Fitting a nanobody to a DUF4160 domain-containing protein

How can a binder cover exposed hydrophobic side chains while satisfying the amides and charges scattered among them? That is the problem posed by a patch of helices and loops on the DUF4160 domain-containing protein of Sulfobacillus thermosulfidooxidans. Every structure and outcome here comes from computational prediction, with no binding measured.

The target sequence: MPKIAEWGRIRIYMYYPPKEHPPCHIHIKGIGCEVSVDFLGNILKGISICFSTSEWKNVMNWINNHQKELQENCTRAQNHRNLNSIPYP

The starting nanobody (VHH): QVQLVESGGGLVQAGDSLRLSCAASGRISDNYVMAWFRQAPGKEREFVAAIRWSSPTTYYADSVRGRFTISKDNAKNTVNLRMNSLKSEDTAIYYCAAMRFKPYGRSYNAGSYDYWGQGTQVTVSS

Co-folded model of the target and the binder:
């Protein structure tokens, strides 16, 4: 399961097909928490209240700041290529 | 300040296709989300589709997924909605909308959107 970013207690993953279908999305994991979101910030599965307010704001801003890298990784995942790590912040 | 103008609405038959266009005037920065909403008589405004201005990222309402395609042309400052396999329940006024990205905003929530067009009527006869 490819991890593409981490900071603090946050771990972010992008899965390969066939377990993942469009639209492109990521899985945000913490201690006992998992939420999947698309690159617009919409929650696809899970509940964001599982994370602290500051953790959630940081994840959302990170998604906004790394649109090119996230889209490149989604394309790479769909072509079964290794994913790039994305820096924090 | 962004101004949005929709065009391309009309009367069509069930099963037909139609393409809506939304022309934006003013600067659309990379952190914007553009969307289509629709409103049938007596109903609340309903989310249709959204696209990020800076990437090909899209999101669709379940009722239109697989039939409608949202797209953009950054050079022409336009957002389009191609509607295939139209049904009578697609009859509505279609609105173009825009919002700047917000950490707690949702692309499917009309209240998140800062700018709205005047709407264009789509009528699907059976």
């Amino acid at each position: 399961m490819p991890k593409i970013a981490e900071w603090g207690r946050i771990r972010i993953y992008m899965y390969y097909p066939p377990k993942e279908h469009p639209p492109c999305h990521i899985h945000i994991k913490g201690i006992g928490c998992e939420v999947s979101v698309d690159f617009l910030g919409n929650i696809l599965k899970g509940i964001s209240i599982c994370f602290s307010t500051s953790e959630w704001k940081n994840v959302m801003n990170w998604i906004n700041n790394h649109q090119k890298e996230l889209q490149e990784n989604c394309t790479r995942a769909q072509n079964h290529r290794n994913l790039n790590s994305i820096p924090y912040p | 300040q962004v101004q949005l103008v929709e065009s391309g609405g009309g009367l069509v038959q069930a099963g037909d296709s139609l393409r809506l266009s939304c022309a934006a005037s003013g600067r659309i920065s990379d952190n914007y989300v553009m969307a289509w909403f629709r409103q049938a008589p007596g109903k609340e405004r309903e989310f249709v589709a959204a696209i990020r201005w800076s990437s090909p990222t899209t999101y669709y309402a379940d009722s239109v997924r697989g039939r409608f395609t949202i797209s953009k042309d950054n050079a022409k400052n336009t957002v389009n909605l191609r509607m295939n396999s139209l049904k009578s329940e697609d009859t509505a006024i279609y609105y173009c909308a825009a919002m700047r990205f917000k950490p707690y905003g949702r692309s499917y929530n009309a209240g998140s959107y800062d700018y709205w067009g005047q709407g264009t009527q789509v009528t699907v006869s059976s």

Numbering is sequential along each chain, not by an antibody scheme. Each trial mutates the best design so far, called the parent sequence, and is compared with it.

What does p.Asn31Tyr do in CDR1? The variant ranks lower. Binder Asn31 only grazes target Asn64, and with tyrosine there the nanobody cannot be placed reliably. A large ring may be hard to fit beside this helix, though so faint a contact explains little.

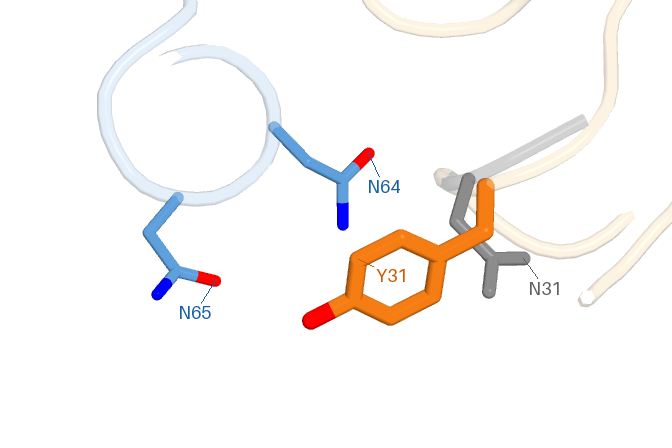
Mutation p.Asn31Tyr is overlaid on the parent pose, with the old side chain gray, the new one orange and target Asn64 and Asn65 blue. Dashes in these pictures mark polar contacts in a single prediction; only those that persist from model to model count as bonds in the text.

How does p.Arg52Phe fare in CDR2? Predicted binding is reduced. Binder Arg52 lies against target Leu40 and Gln67 and hydrogen-bonds to Asn64. Phenylalanine offers bulk but no side-chain donor, which may be why the variant has no dependable pose.

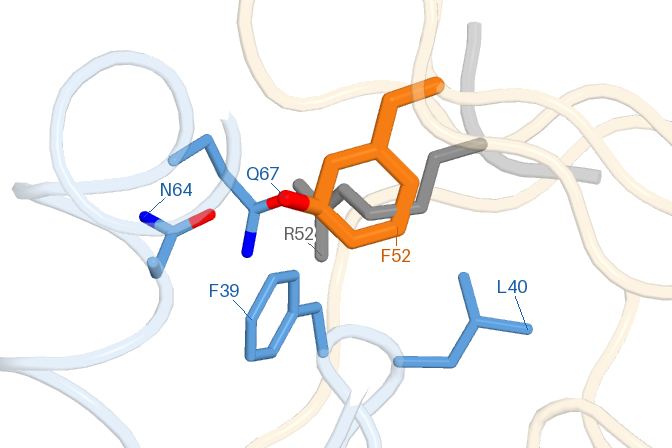
Mutation p.Arg52Phe is shown with target Phe39, Leu40, Asn64 and Gln67.

What follows from p.Phe101Leu in CDR3? The modelled interface deteriorates. The binder's Phe101 ring rests on target Met60 and Asn64, whereas the leucine variant's placement is uncertain. Both residues are hydrophobic, so the size or flatness of the ring probably matters.

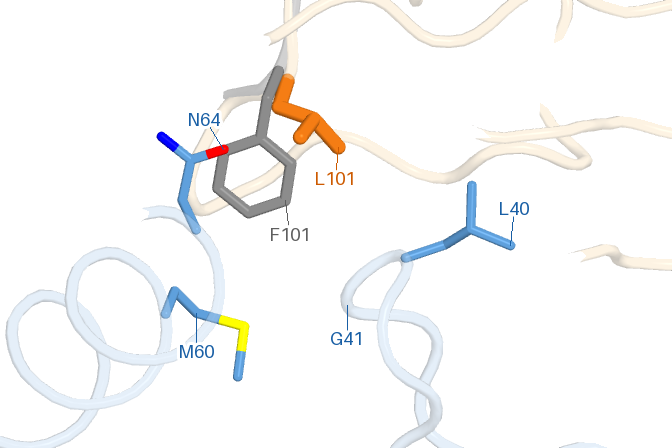
Mutation p.Phe101Leu is overlaid on the parent pose near target Leu40, Gly41, Met60 and Asn64.

Where does p.Tyr104Lys, also in CDR3, rank? It ranks lower than the parent sequence. Binder Tyr104 leans on target Thr53 and Trp56 and hydrogen-bonds to the Thr53 backbone. The lysine variant yields no trustworthy contacts, and a flexible cation plausibly makes a poor substitute for the ring, especially near target Lys57.

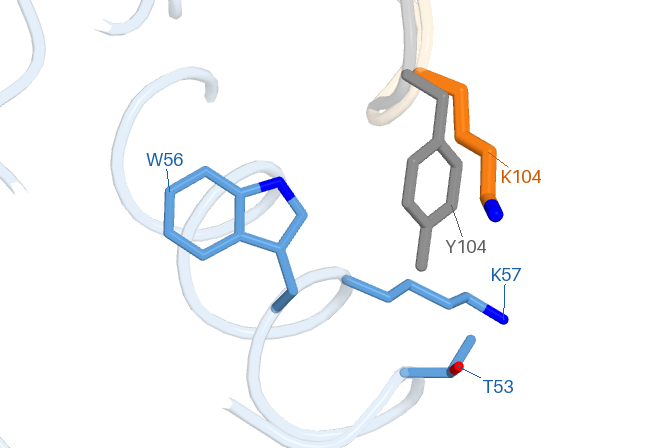
Mutation p.Tyr104Lys appears beside target Thr53, Trp56 and Lys57.

What happens with p.Tyr104Pro + p.Arg106Phe? Predicted binding is reduced, and the pose becomes doubtful. Proline removes the ring that meets target Trp56 and constrains the CDR3 backbone, while phenylalanine replaces an arginine that skims target Gly41, Asn42, Ile43 and Ser48. Either could be responsible.

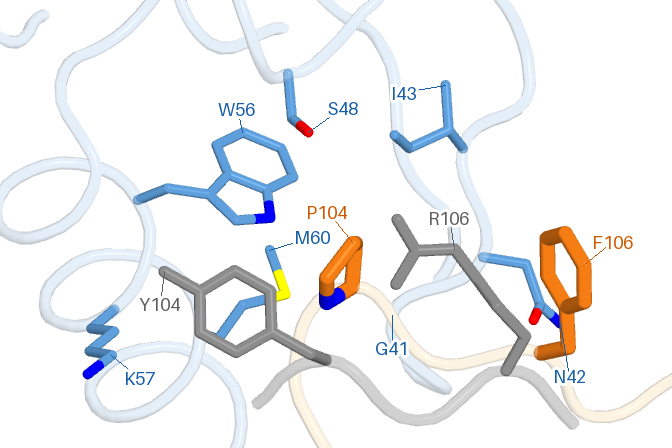
Mutations p.Tyr104Pro + p.Arg106Phe are shown with target residues including Asn42, Ile43 and Trp56.

How does CDR2 respond to p.Ser54Pro? The design ranks lower. Binder Ser54 has only marginal contact with target Gln67, yet the variant docks in no clear way. Proline may distort the turn between binder Arg52 and Ser55, both of which hydrogen-bond to the target.

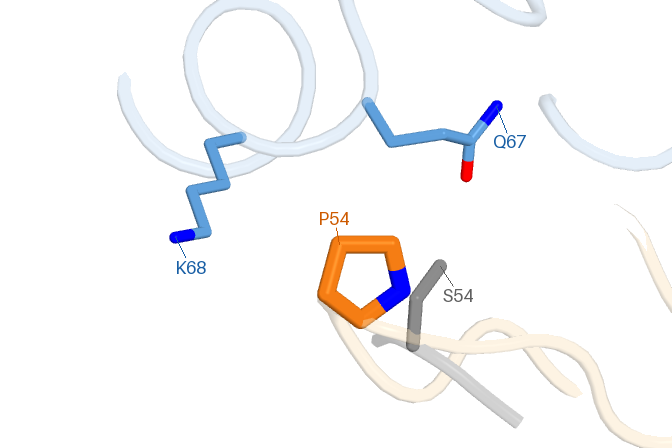
Mutation p.Ser54Pro appears near target Gln67 and Lys68.

What is the effect of p.Val33Phe in CDR1? The modelled interface deteriorates. Binder Val33 sits against Leu40 in a target loop, and phenylalanine leaves the complex poorly defined. The ring may be too large for a spot where binder Arg52 and Thr57 also reach that leucine.

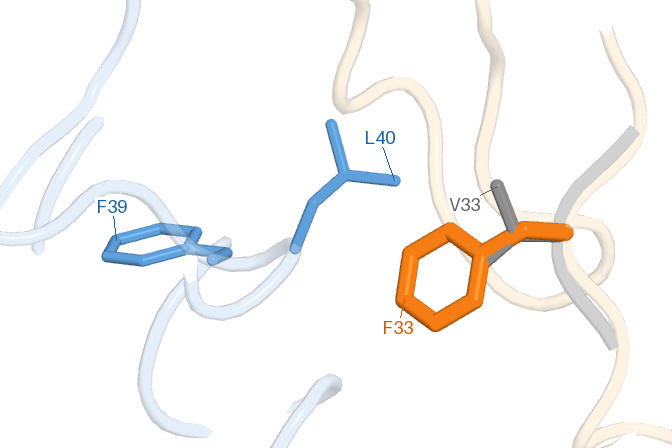
Mutation p.Val33Phe is overlaid on the parent pose beside target Phe39 and Leu40.

What comes of p.Ser107Asn in CDR3? It ranks lower, so the starting design remains the parent sequence. Binder Ser107 hydrogen-bonds to target Asn42 through both backbone and side chain. Asparagine is polar too, but its extra length may upset that close pairing, and no reliable arrangement emerges.

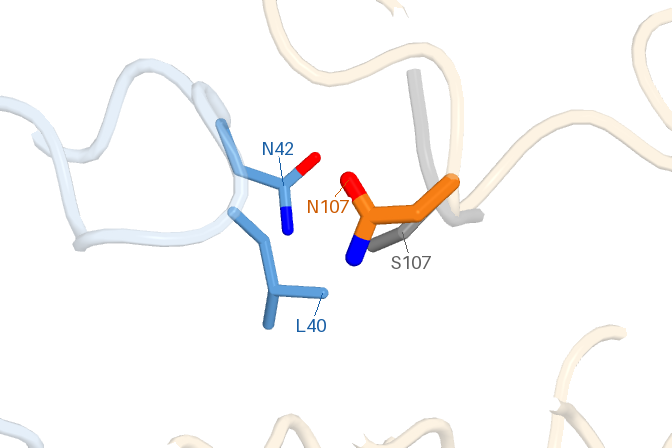
Mutation p.Ser107Asn is overlaid on the parent pose beside target Leu40 and Asn42.

How does p.Val33Ile + p.Pro56Asp + p.Pro103Ile compare? Predicted binding is improved, and all three mutations enter the parent sequence. Binder Ile33 keeps valine's contact with target Leu40, while Asp56 gives up proline's contact with target Gln71 and finds no steady partner. Binder Ile103 still meets target Lys57, but also reaches Met60 and hydrogen-bonds through its own backbone to Trp56. Replacing proline frees that backbone and extends a hydrophobic side chain toward the methionine, a plausible benefit, although no mutation is tested alone.

Elsewhere, binder Thr57 gains a hydrogen bond to target Gln71, and Phe101 gains contact with target Leu40 and Gly41. The hydrogen bonds from binder Ser55 to target Gln67 and from binder Tyr104 to the target Thr53 backbone disappear.

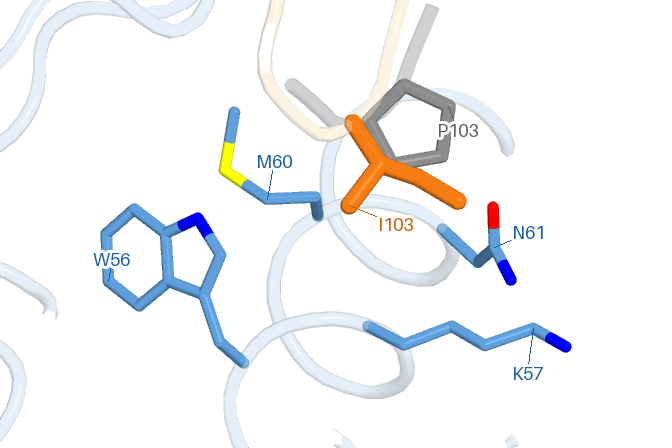
Mutation p.Pro103Ile is shown with target Trp56, Lys57, Met60 and Asn61.

What does p.Tyr104Ala do to this new parent sequence? The variant ranks far lower. Binder Tyr104 still lies against target Trp56, and cutting it back to a methyl group leaves no credible pose. Since the hydrogen bond to target Thr53 is already gone, the ring's packing appears valuable in itself.

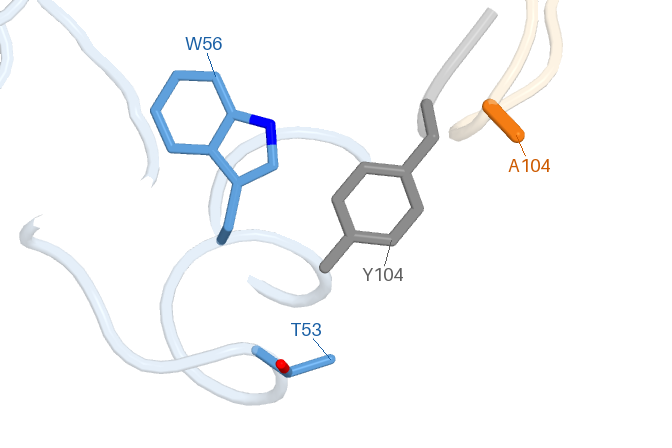
Mutation p.Tyr104Ala appears beside target Thr53 and Trp56.

How does p.Phe101Leu behave in this background? Predicted binding is sharply reduced. Binder Phe101 now spans from target loop residues Leu40 and Gly41 to helix residues Met60 and Asn64. Leucine again leaves the docking uncertain, probably because it cannot fill that space as the ring does.

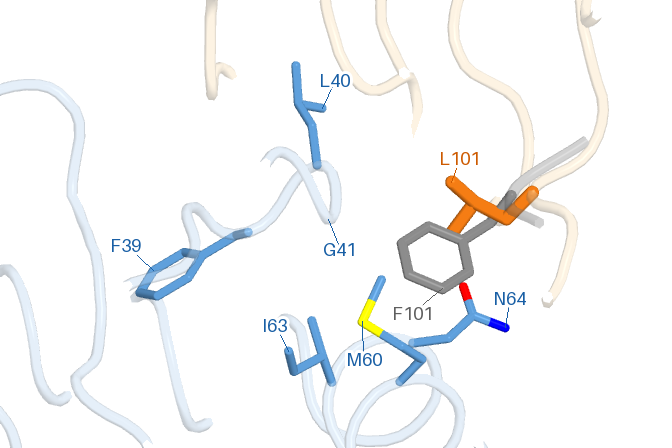
Mutation p.Phe101Leu is overlaid on the parent pose among target residues including Leu40, Gly41, Met60 and Asn64.

What about p.Phe101Val + p.Tyr104Phe? The modelled interface deteriorates severely, and no new contacts can be trusted. Valine shrinks the bridge between target Leu40 and Met60, while phenylalanine keeps a ring for target Trp56 but lacks the hydroxyl. The leucine trials cast suspicion on valine, but the two effects are not separated.

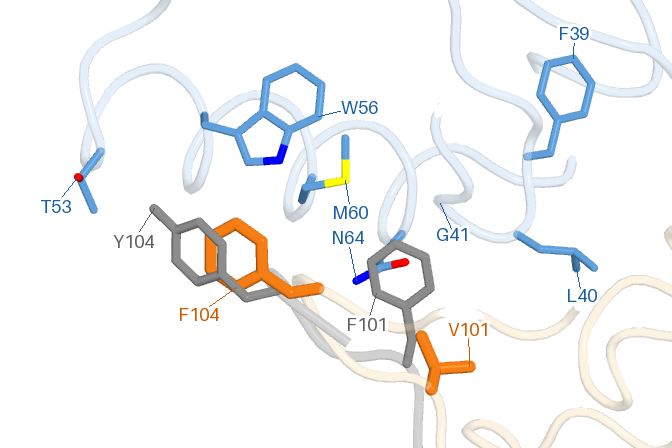
Mutations p.Phe101Val + p.Tyr104Phe are shown with target residues including Leu40, Trp56 and Met60.

Where does p.Ile33Val + p.Tyr104Phe + p.Ser107Thr land? It ranks far lower and is dropped. The mutations trim the side chain facing target Leu40, remove a hydroxyl near target Trp56 and add a methyl branch to the partner of target Asn42. Each looks conservative, yet together they leave the pose unresolved, and the cost cannot be assigned to any one.

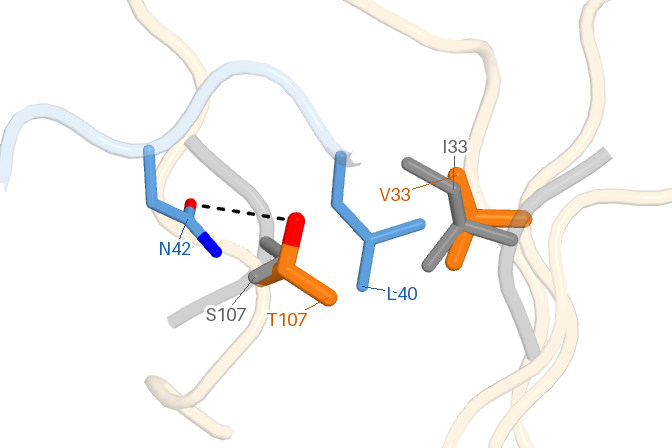
Mutations p.Ile33Val + p.Ser107Thr appear with target Leu40 and Asn42.

What results from p.Ser29Pro in CDR1? The design ranks higher and becomes the parent sequence. Neither serine nor proline holds a steady contact with the target, so the effect is probably indirect, perhaps through a stiffer loop. Binder Ser55 now rests on target Gln67, and binder Tyr59 meets target Pro23 and hydrogen-bonds to the Cys24 backbone. Binder Thr57 loses touch with target Leu40, as does binder Arg106 with target Ile43.

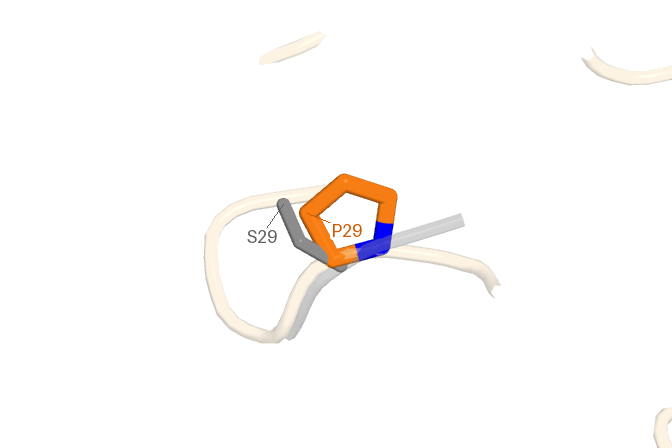
Mutation p.Ser29Pro is shown with no target residue near enough to draw.

How does p.Asn109Tyr fare in CDR3? Predicted binding is improved, and the tyrosine is carried forward. Neither residue engages the target consistently, so the contacts do not explain the gain.

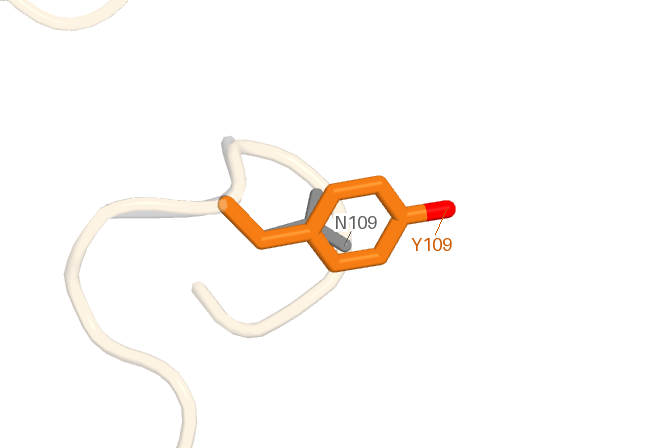
Mutation p.Asn109Tyr appears without target residues, as none lies close by.

What does p.Asp56Pro + p.Thr57Leu do in CDR2? The variant ranks far higher and takes over as the parent sequence. The restored binder Pro56 lies against target Gln71, where aspartate had no lasting contact. Binder Thr57, which touches target Phe39 and hydrogen-bonds to Gln71, gives way to a leucine nestled among target Cys24, Phe39 and Gln71.

Binder Phe101 also reaches target Ile63, while binder Tyr59 loses its packing against target Phe39 and its hydrogen bonds to the Cys24 and Phe39 backbones. Fuller nonpolar packing seems to outweigh the lost bonds, though neither mutation can be credited alone.

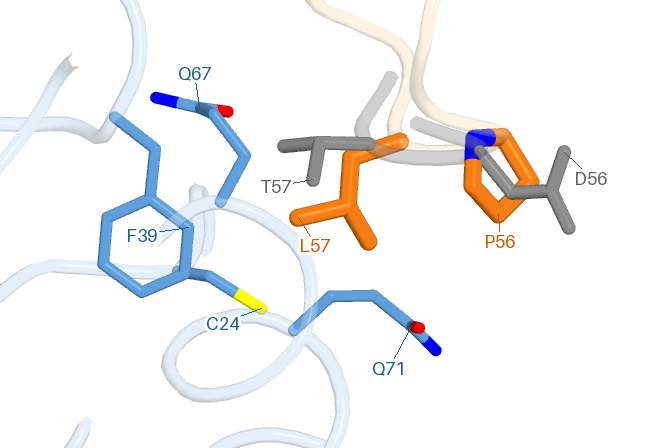
Mutations p.Asp56Pro + p.Thr57Leu are shown with target Cys24, Phe39, Gln67 and Gln71.

What is the effect of p.Phe101Met + p.Ile103Phe + p.Ser107Pro? Predicted binding is greatly reduced, and the parent sequence stands. Methionine replaces the rigid ring between target Leu40 and Met60, phenylalanine adds bulk by target Lys57, and proline lacks the hydroxyl and backbone NH that serine can offer target Asn42. With no convincing pose to inspect, any of these could be the cause.

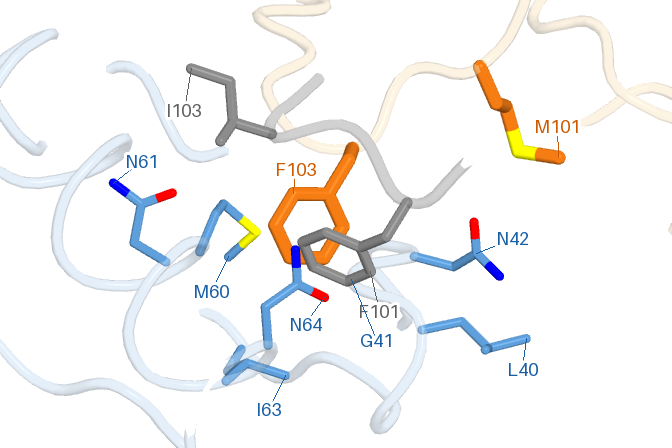
Mutations p.Phe101Met + p.Ile103Phe appear among target residues including Leu40, Met60, Ile63 and Asn64.

The best design overall ranks far higher than the start and has a confidently predicted interface. It carries p.Ser29Pro + p.Val33Ile + p.Thr57Leu + p.Pro103Ile + p.Asn109Tyr.

Its sequence: QVQLVESGGGLVQAGDSLRLSCAASGRIPDNYIMAWFRQAPGKEREFVAAIRWSSPLTYYADSVRGRFTISKDNAKNTVNLRMNSLKSEDTAIYYCAAMRFKIYGRSYYAGSYDYWGQGTQVTVSS

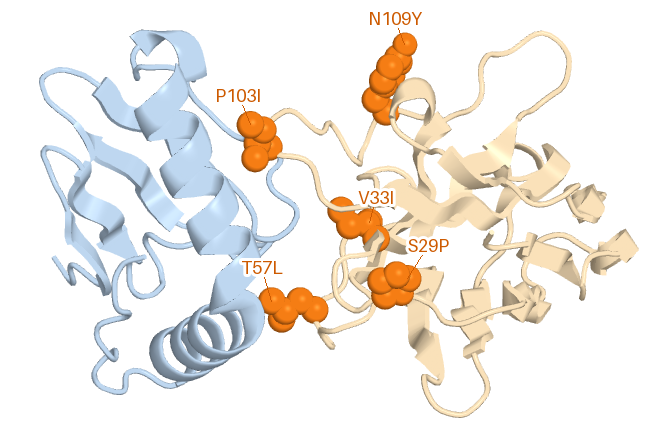
The final complex shows the target in pale blue, the binder in pale orange and the side chains that differ from the start as orange spheres.

What, then, does this target want? The predictions favor a hydrophobic center flanked by well-fitted polar groups. In CDR3, that means phenylalanine at 101 to bridge target Leu40 and the Met60 helix, a branched aliphatic residue such as Ile103 against target Lys57 and Met60, and tyrosine at 104 against target Trp56. A modest aliphatic side chain at binder position 33 suits target Leu40, while binder Pro56 and Leu57 together cover target Cys24, Phe39 and Gln71. Binder Tyr59 adds a ring against target Pro23, Asp38 and Leu40.

For polar contacts, the predictions favor binder Arg52 paired with target Asn64 and the small Ser107 paired with target Asn42, alongside a hydrogen bond from binder Tyr108 to target Asp38. Binder Pro29 and Tyr109 are favored without steady contacts of their own. The predictions argue against shrinking Phe101, removing the ring at 104, enlarging Ser107, placing aromatic rings at 31, 33 or 52, or putting proline at 54.